# Reading a Nanobody Interface on tRNA-Intron Lyase

A loop tyrosine sits at the heart of this site, within reach of all three binding loops of the nanobody. Around it lie other aromatic side chains, a cluster of basic residues and a nearby glutamate, so one small surface offers greasy, charged and polar partners together. The target is the tRNA-intron lyase of Ancylostomatidae (hookworms), or possibly one domain of it; enzymes of this family cut introns out of precursor tRNAs.

Target sequence: MPCTRDHRARNIVFHDLWRKGYYLTSGEQYGCAYLVYEGIPGEVHAKYLLDFVMDDEEASMINIISLVRVATQVKKELLLAVVASDSSHPHYISFNRFRPYSKEYE

Starting nanobody: EVQLVESGGGLVQPGGSLRLSCAASGSISSINFKAWYRQAPGKGRELVAGIFSSGDTRYADSVKGRFTISRDNAKNTLYLQMNSLRPEDTAVYYCAFLPFRGYIGPDFEYWGQGTLVTVSS

The predicted pose of the binder on its target:
């Protein structure tokens, strides 16, 4: 079960990123909650895929693996949001497009 | 710990110019968005201008073409050049360094104390 199960968590994250200058659009075509932009959608490409951490550990792992693969294919970073049921304070786990420690790969 | 100190505010006539500076003490490796916010009396705090680590900028519609945000990474300083000032620009201006708040570890939002800008004849 994805942690995107209620409007509360989605609204909290949307507001947090909006006040920090980001634009957000639906991530449905990528299987995630939001696309996150550092400029006007249509003028720039989205920089992040954003989804929520699931309650179910097994389902969460499967979703994370799928999103990492998608994010890598489309050359975007992945953000996972964590919003506790009793908090309005979102936290984020950032997944870069897995870079090897070698400095010469693209 | 990072401290942000704003300067450059003051009283100016309509049509005038001011340049705000925000000096950061300390170093923060994970700040993605650096920005100026403002708050007029009885109003909420609003984004004026911001710059992402990529160099991409954001401006409120009300200040586009009049205000310019810039940075000096070597001096760890953020600037706001404000031209063609109007009475409605009167507010306390706050500098903010805003990371994504991490799930593990201390990723704080950093805010300055504010500098007052008054635009009045």
């Amino acid at each position: 079960m994805p942690c995107t199960r209620d409007h509360r968590a989605r609204n909290i994250v949307f507001h947090d990123l909006w006040r920090k200058g980001y634009y957000l659009t639906s991530g449905e075509q990528y299987g995630c909650a939001y696309l996150v932009y550092e400029g006007i959608p249509g003028e720039v490409h989205a920089k992040y895929l954003l989804d929520f951490v699931m309650d179910d550990e097994e389902a969460s792992m499967i979703n994370i693996i799928s999103l990492v693969r998608v994010a890598t294919q489309v050359k975007k970073e992945l953000l996972l949001a964590v919003v506790a049921s009793d908090s309005s304070h979102p936290h984020y786990i950032s997944f870069n497009r897995f870079r090897p420690y070698s400095k010469e790969y693209e | 710990e990072v401290q942000l100190v704003e300067s450059g505010g003051g009283l100016v006539q309509p049509g005038g110019s001011l340049r705000l500076s925000c000096a950061a003490s300390g170093s923060i490796s994970s700040i993605n968005f650096k920005a100026w916010y403002r708050q007029a009396p009885g109003k909420g705090r609003e984004l004026v201008a911001g710059i992402f680590s990529s160099g991409d900028t954001r401006y409120a519609d009300s200040v586009k073409g009049r205000f310019t945000i810039s940075r000096d990474n070597a001096k760890n300083t953020l600037y706001l050049q404000m031209n063609s000032l109007r009475p409605e620009d009167t507010a306390v201006y706050y500098c903010a360094f805003l990371p994504f708040r991490g799930y593990i570890g201390p990723d704080f939002e950093y805010w300055g104390q504010g500098t007052l800008v008054t635009v009045s004849s």

The tyrosine is Tyr22 and the glutamate Glu38; Lys20 and Arg19 supply nearby positive charge. Numbering simply counts along each chain, not by an antibody scheme. Structures and affinity changes here are all computed, not measured, and whether any design truly binds is unknown. Each variant is built on the working design, the best so far, and replaces it only if predicted to be better.

## Variant 1: Phe108 to Asp

Phe108, in the binder's CDR3, has no steady contact with the target. Replacing it with Asp is expected to enhance affinity, and the edit enters the working design. Asp108 has no steady contact here either, so the contacts do not explain the gain. One possibility is that an acidic residue suits the generally basic surroundings better than an unused hydrophobic ring.

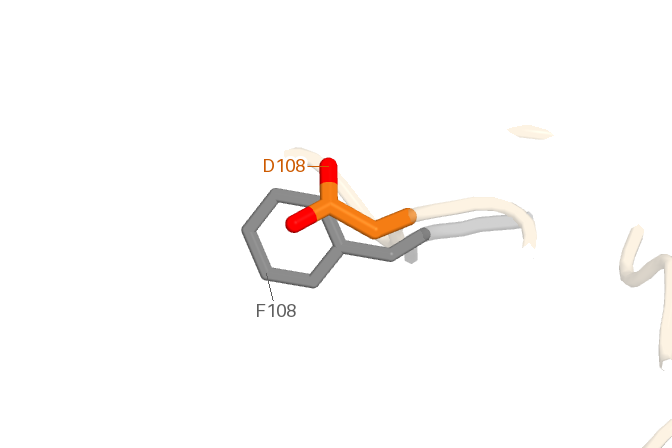
Phe108 to Asp, with the old side chain gray and the new one orange; target residues would be blue, but none is close enough to be drawn. In every panel, a dashed line is a polar contact in that particular model; the text follows the consensus of the predictions, so the two can differ.

## Variant 2: Phe100 to Trp with Glu109 to Gln

Both edits fall in CDR3. Phe100 nestles among the target's Leu17, Tyr22, Tyr48, Leu79 and Tyr92, while Glu109 forms salt bridges with Arg19 and Lys20, despite lying near the like-charged Asp16. Together the edits are expected to reduce affinity greatly, and the working design stands. The model no longer settles on a reliable complex, so new contacts cannot be read. Trp may be too bulky, and Gln gives up a charge, but the pair cannot be separated.

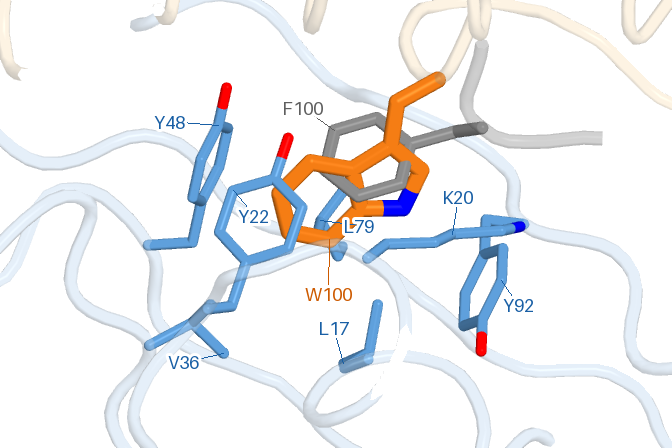
Phe100 to Trp, shown with target residues Leu17, Lys20, Tyr22, Val36, Tyr48, Leu79 and Tyr92.

## Variant 3: Pro99 to Asp with Phe100 to Leu

Pro99 makes a hydrogen bond to the target's Lys20 through its own backbone. Its neighbor Phe100 fills the aromatic pocket around Tyr22. Changing both is expected to reduce affinity by a large margin, so neither edit is kept. No dependable arrangement emerges from the model. Leu is hydrophobic but lacks a ring, which may weaken the pocket contact; Asp99's share in the loss stays unknown.

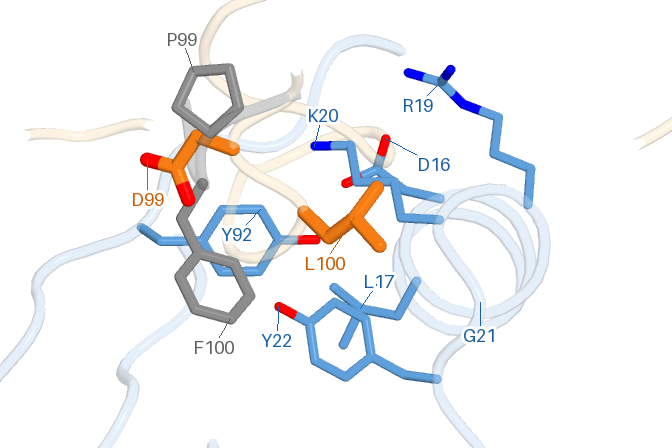
Pro99 to Asp and Phe100 to Leu, laid onto the earlier design's pose, near target residues Asp16, Leu17, Arg19, Lys20, Gly21, Tyr22 and Tyr92.

## Variant 4: Phe52 to Leu with Phe100 to Ala

Phe52, in CDR2, lies against the target's Gly21, Tyr22 and Glu38; Phe100 again occupies its pocket. A large drop in affinity is expected from this pair, and the working design does not change. The binding arrangement is uncertain in the model. Both edits remove an aromatic ring and Ala also leaves much less bulk, a plausible but unseparated cause.

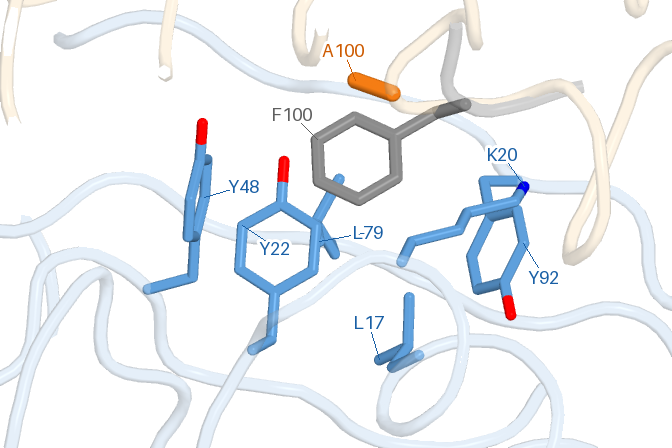
Phe100 to Ala, laid onto the earlier design's pose, with target residues Leu17, Lys20, Tyr22, Tyr48, Leu79 and Tyr92.

## Variant 5: Lys34 to Met with Ser54 to Asp

Lys34 in CDR1 has no steady target contact, whereas Ser54 in CDR2 hydrogen-bonds to the target's Glu38. The two edits are expected to reduce affinity strongly, and both are dropped. The modelled interface is too uncertain to interpret. Asp54 would place a negative charge near another one, a likely source of repulsion, though Met34 may also contribute.

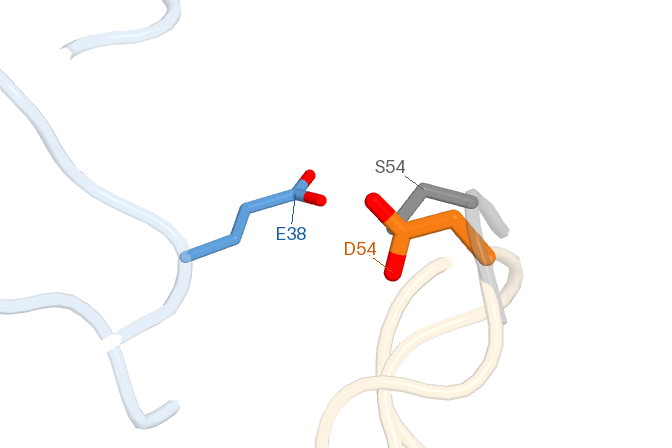
Ser54 to Asp, shown with target residue Glu38.

## Variant 6: Phe33 to His with Phe52 to Tyr

In CDR1, Phe33 rests against the target's Lys20 and Gly21. Phe52 covers Gly21, Tyr22 and Glu38. Exchanging both is expected to cost much affinity, leaving the working design in place. No trustworthy set of contacts replaces the old one. Both new side chains are more polar than Phe, which may suit these snug positions poorly, but the two effects are not isolated.

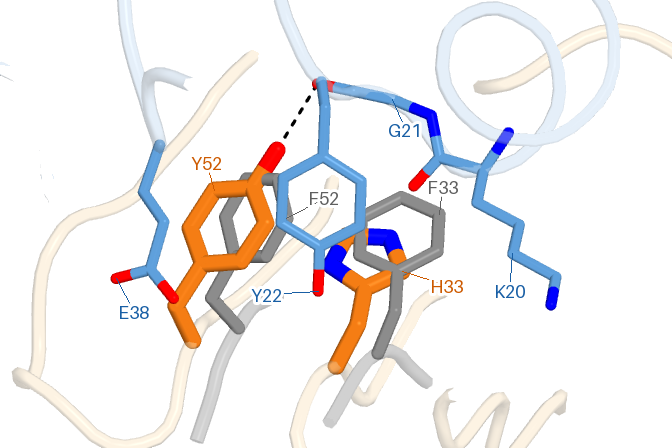
Phe33 to His and Phe52 to Tyr, shown with target residues Lys20, Gly21, Tyr22 and Glu38.

## Variant 7: Leu98 to Ile

Leu98, in CDR3, makes hydrophobic contact with the target's Lys20. This single edit is expected to reduce affinity greatly, so Leu98 stays. The model gives no firm picture of how Ile98 would sit. Since Ile matches Leu in size and greasiness, the difference in branching is the likeliest clue, though the contacts alone do not account for so large a loss.

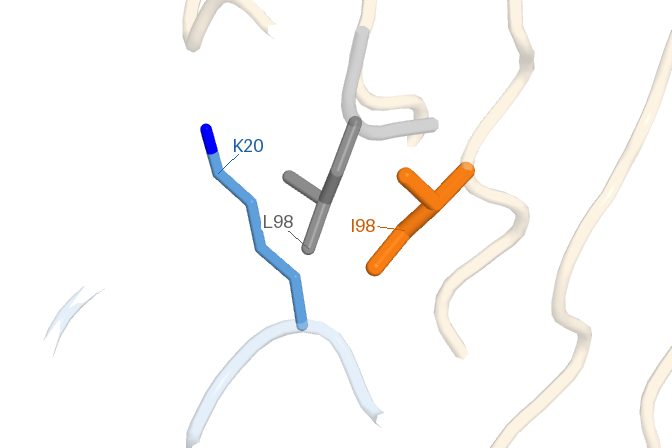
Leu98 to Ile, shown with target residue Lys20.

## Variant 8: Pro99 to Glu

Here Pro99, whose backbone hydrogen-bonds to the target's Lys20, is edited alone. Affinity is expected to fall sharply, and Pro99 remains. The complex is not modelled with confidence, so the fate of that hydrogen bond is unclear. Glu is longer and more flexible than Pro, which may disturb this part of the loop.

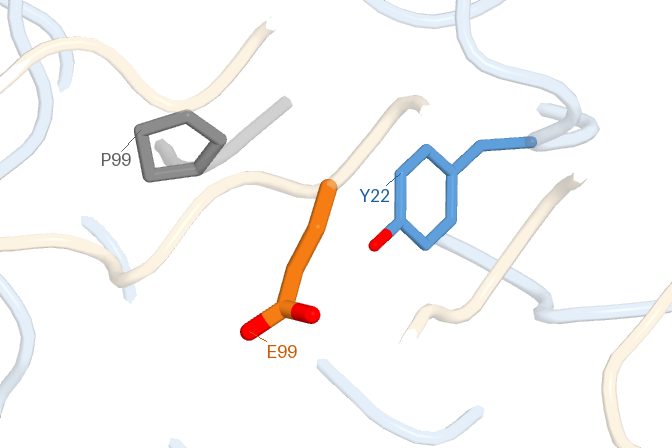
Pro99 to Glu, shown with target residue Tyr22.

## Variant 9: Ser54 to Thr with Tyr103 to Arg

Ser54 hydrogen-bonds to the target's Glu38. Tyr103, in CDR3, lies along Val82, His91 and Ile93 and pairs backbone to backbone with Tyr92. The combination is expected to reduce affinity by a wide margin, and neither edit is retained. What the new residues would touch cannot be said reliably. Arg103 trades an aromatic ring for a charge beside hydrophobic Val82 and Ile93, a plausible mismatch; Thr54 cannot be judged separately.

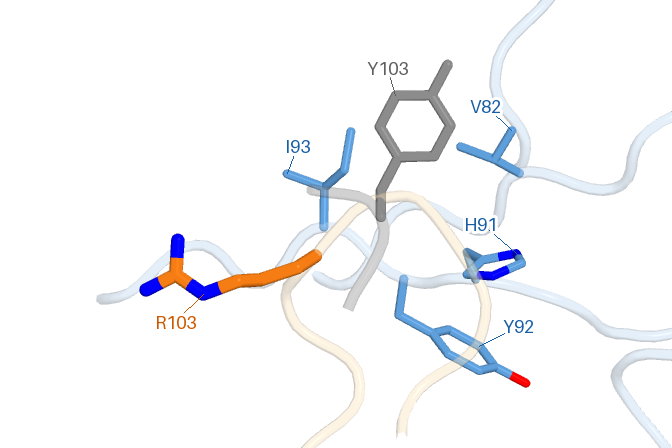
Tyr103 to Arg, laid onto the earlier design's pose, with target residues Val82, His91, Tyr92 and Ile93.

## Variant 10: Arg58 to Thr with Glu109 to Asn

In the working design, CDR2's Arg58 leans on the target's Tyr23, and Glu109 holds Arg19 and Lys20 by salt bridges. With both replaced, a large loss of affinity is expected, and the working design is untouched. The altered interface cannot be placed with any certainty. Thr is much shorter than Arg, and Asn lacks Glu's charge; either change, or both, could matter.

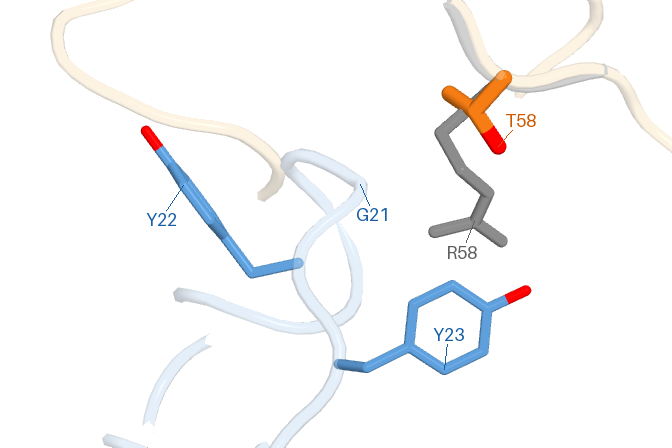
Arg58 to Thr, laid onto the earlier design's pose, with target residues Gly21, Tyr22 and Tyr23.

## Variant 11: Phe33 to Thr with Ser54 to Ile

Phe33 covers the target's Lys20 and Gly21, while Ser54 hydrogen-bonds to Glu38. Swapping both is expected to reduce affinity heavily, and the edits are set aside. Again the model offers no dependable contacts. Thr33 loses the ring and Ile54 cannot hydrogen-bond through its side chain, so both may hurt, in unknown proportions.

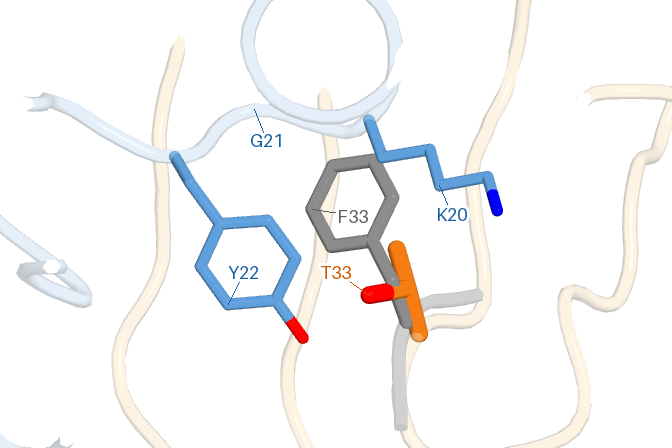
Phe33 to Thr, laid onto the earlier design's pose, with target residues Lys20, Gly21 and Tyr22.

## Variant 12: Asn32 to Ala with Arg101 to Tyr

Asn32, in CDR1, only grazes the target's Tyr22 and Tyr48. Arg101, in CDR3, lies against His91 and shares a backbone pairing with Tyr92, though Arg19 is a nearby like charge. The pair is expected to reduce affinity greatly and is not adopted. The resulting pose is unreliable. Both edits remove polar or charged reach, but the contacts do not show which loss counts.

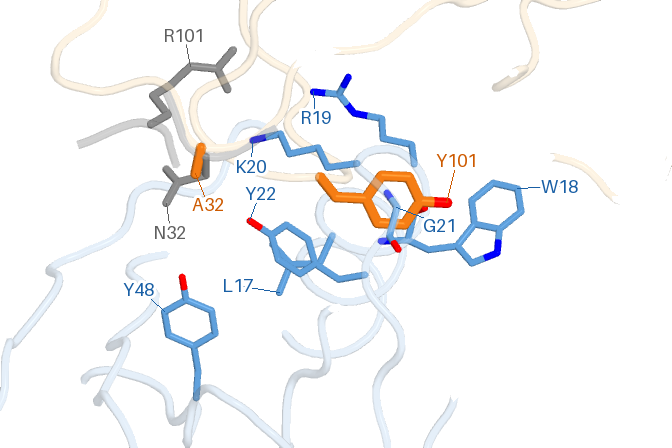
Asn32 to Ala and Arg101 to Tyr, laid onto the earlier design's pose, near target residues Leu17, Trp18, Arg19, Lys20, Gly21, Tyr22 and Tyr48.

## Variant 13: Asn32 to Asp with Phe100 to Leu

Asn32 still has only light contact with Tyr22 and Tyr48, and Phe100 still fills the pocket they help to form. These edits together are expected to bring a large reduction in affinity, so the working design persists. Their new contacts are not resolved. Losing the ring at 100 is a plausible contributor, while Asp32 adds a negative charge on the side of the site where Glu38 lies.

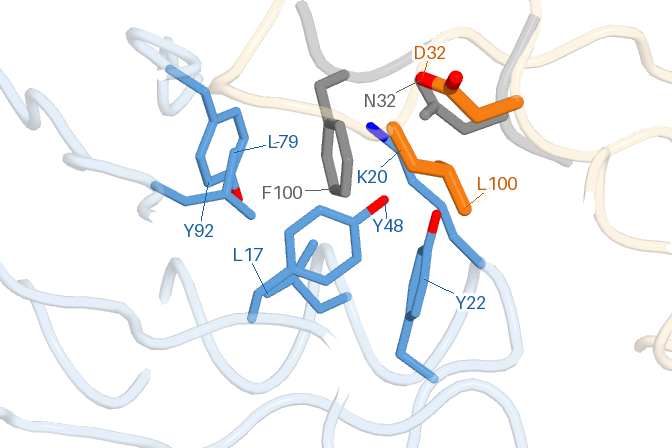
Asn32 to Asp and Phe100 to Leu, laid onto the earlier design's pose, with target residues Leu17, Lys20, Tyr22, Tyr48, Leu79 and Tyr92.

## Variant 14: Phe33 to Tyr with Phe100 to Ile

Phe33 touches the target's Lys20 and Gly21; Phe100 touches Leu17, Tyr22, Tyr48, Leu79 and Tyr92. This variant is also expected to reduce affinity greatly, and is not carried forward. Here the new contacts can be read: Tyr33 keeps both partners, while Ile100 keeps all but Leu17. The smaller, ringless Ile may fill the pocket less well, but the paired edit leaves this unproven.

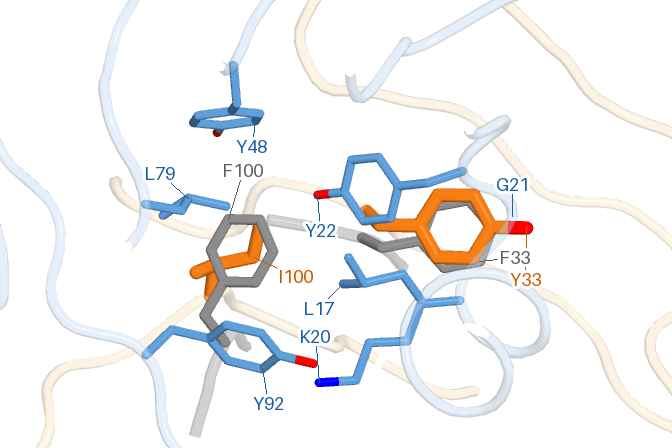
Phe33 to Tyr and Phe100 to Ile, shown with target residues Leu17, Lys20, Gly21, Tyr22, Tyr48, Leu79 and Tyr92.

## Variant 15: Asp56 to Phe with Pro99 to Asp

Asp56, in CDR2, sits near the target's Glu38, negative beside negative. Pro99 offers its backbone hydrogen bond to Lys20. The two edits together are expected to enhance affinity, and both join the working design. Phe56 now lies against Glu38 and Val44, and Asp99 keeps the backbone bond. Elsewhere, Asn32 hydrogen-bonds to Tyr22 and Arg101 to His89, while Tyr103 loses its backbone pairing with Tyr92. Relief of the charge clash at 56 is a reasonable inference, but the gain belongs to the pair.

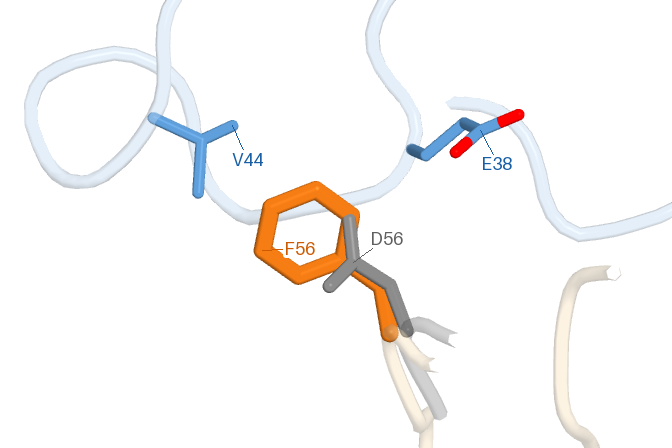
Asp56 to Phe, shown with target residues Glu38 and Val44.

## Variant 16: Asn32 to Arg with Phe56 to Tyr

Asn32 now hydrogen-bonds to the target's Tyr22 and Glu38, and the recently added Phe56 covers Glu38 and Val44. Replacing both is expected to enhance affinity again, so both edits are carried forward. Arg32 exchanges the earlier bonds for one to Tyr48, and Tyr56 keeps Phe56's partners. Arg's longer reach may help, though the contacts do not divide the credit.

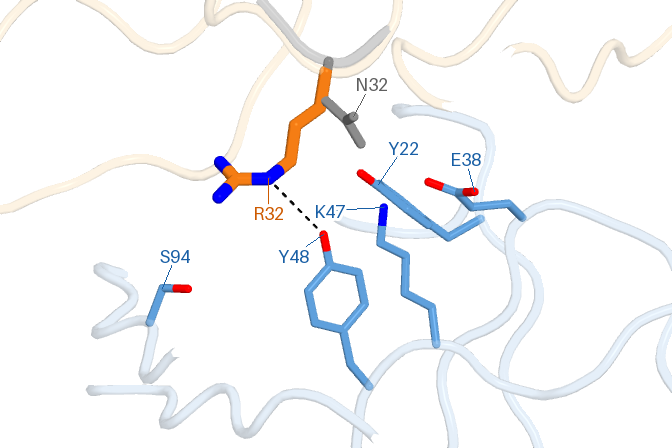
Asn32 to Arg, shown with target residues Tyr22, Glu38, Lys47, Tyr48 and Ser94.

## Variant 17: Phe52 to Met

Phe52 lies over the target's Gly21, Tyr22 and Glu38. Met in its place is expected to reduce affinity greatly, and Phe52 is kept. Yet Met52 touches the same three residues, Tyr56 gains Gly39 and Ile40, and Arg32 comes near the like-charged Lys47. The loss of an aromatic ring may matter, but the contacts do not fully explain the size of the drop.

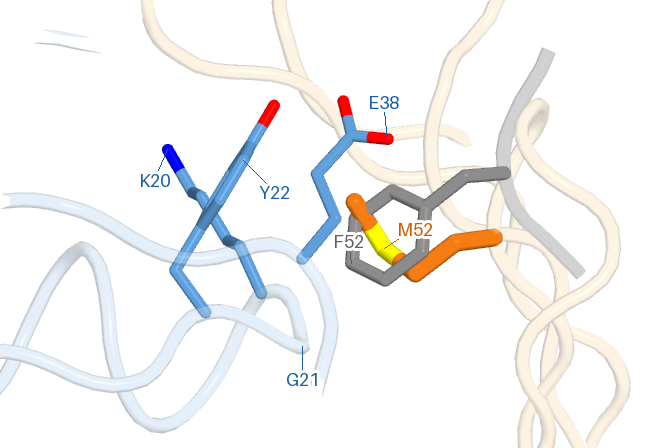
Phe52 to Met, shown with target residues Lys20, Gly21, Tyr22 and Glu38.

## The resulting design

The best design overall is the one from variant 16. It carries Asn32 to Arg, Asp56 to Tyr, Pro99 to Asp and Phe108 to Asp, and its affinity is predicted to be far better than the starting nanobody's.

Final nanobody: EVQLVESGGGLVQPGGSLRLSCAASGSISSIRFKAWYRQAPGKGRELVAGIFSSGYTRYADSVKGRFTISRDNAKNTLYLQMNSLRPEDTAVYYCAFLDFRGYIGPDDEYWGQGTLVTVSS

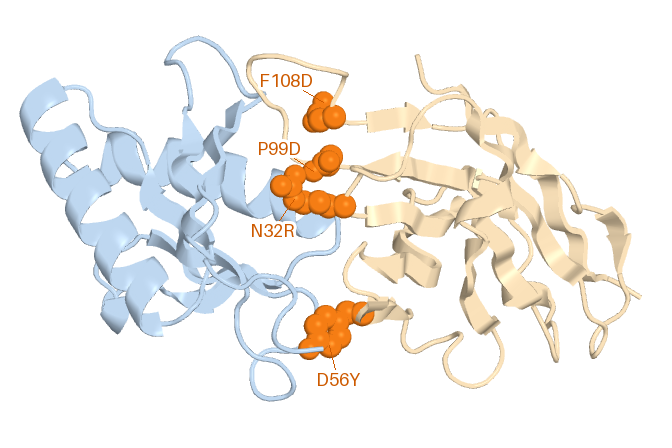
The whole final complex, with the target pale blue, the binder pale orange and the side chains that differ from the start as orange spheres.

## What this target wants from a binder

The predictions favor an aromatic anchor at binder position 100, where Phe meets Leu17, Tyr22, Tyr48, Leu79 and Tyr92. Trp, Leu, Ala and Ile all appear in losing variants, though always beside another edit. Phe52 has firmer support, since Met alone is costly. Leu98 is similarly exacting: even Ile is predicted to fail. Phe33 and Tyr103 also look worth keeping, with less certainty because their edits came in pairs.

Charge needs placing with care. Near Glu38, the predictions favor a small hydrogen-bonding Ser at 54 and an aromatic residue at 56 rather than Asp. Toward Arg19 and Lys20, Glu109 seems useful, and Asp108 is the one gain seen from a single edit; in the final model it pairs with Lys20 and hydrogen-bonds to His89. Position 99 accepts Asp in the final design but not Glu when tested in the earlier one, so acidity alone is no guide. Arg suits position 32 in its winning pair, and Arg58 and Arg101 are best left alone until tested singly. Above all, avoid trimming the aromatic anchors or adding negative charge beside Glu38.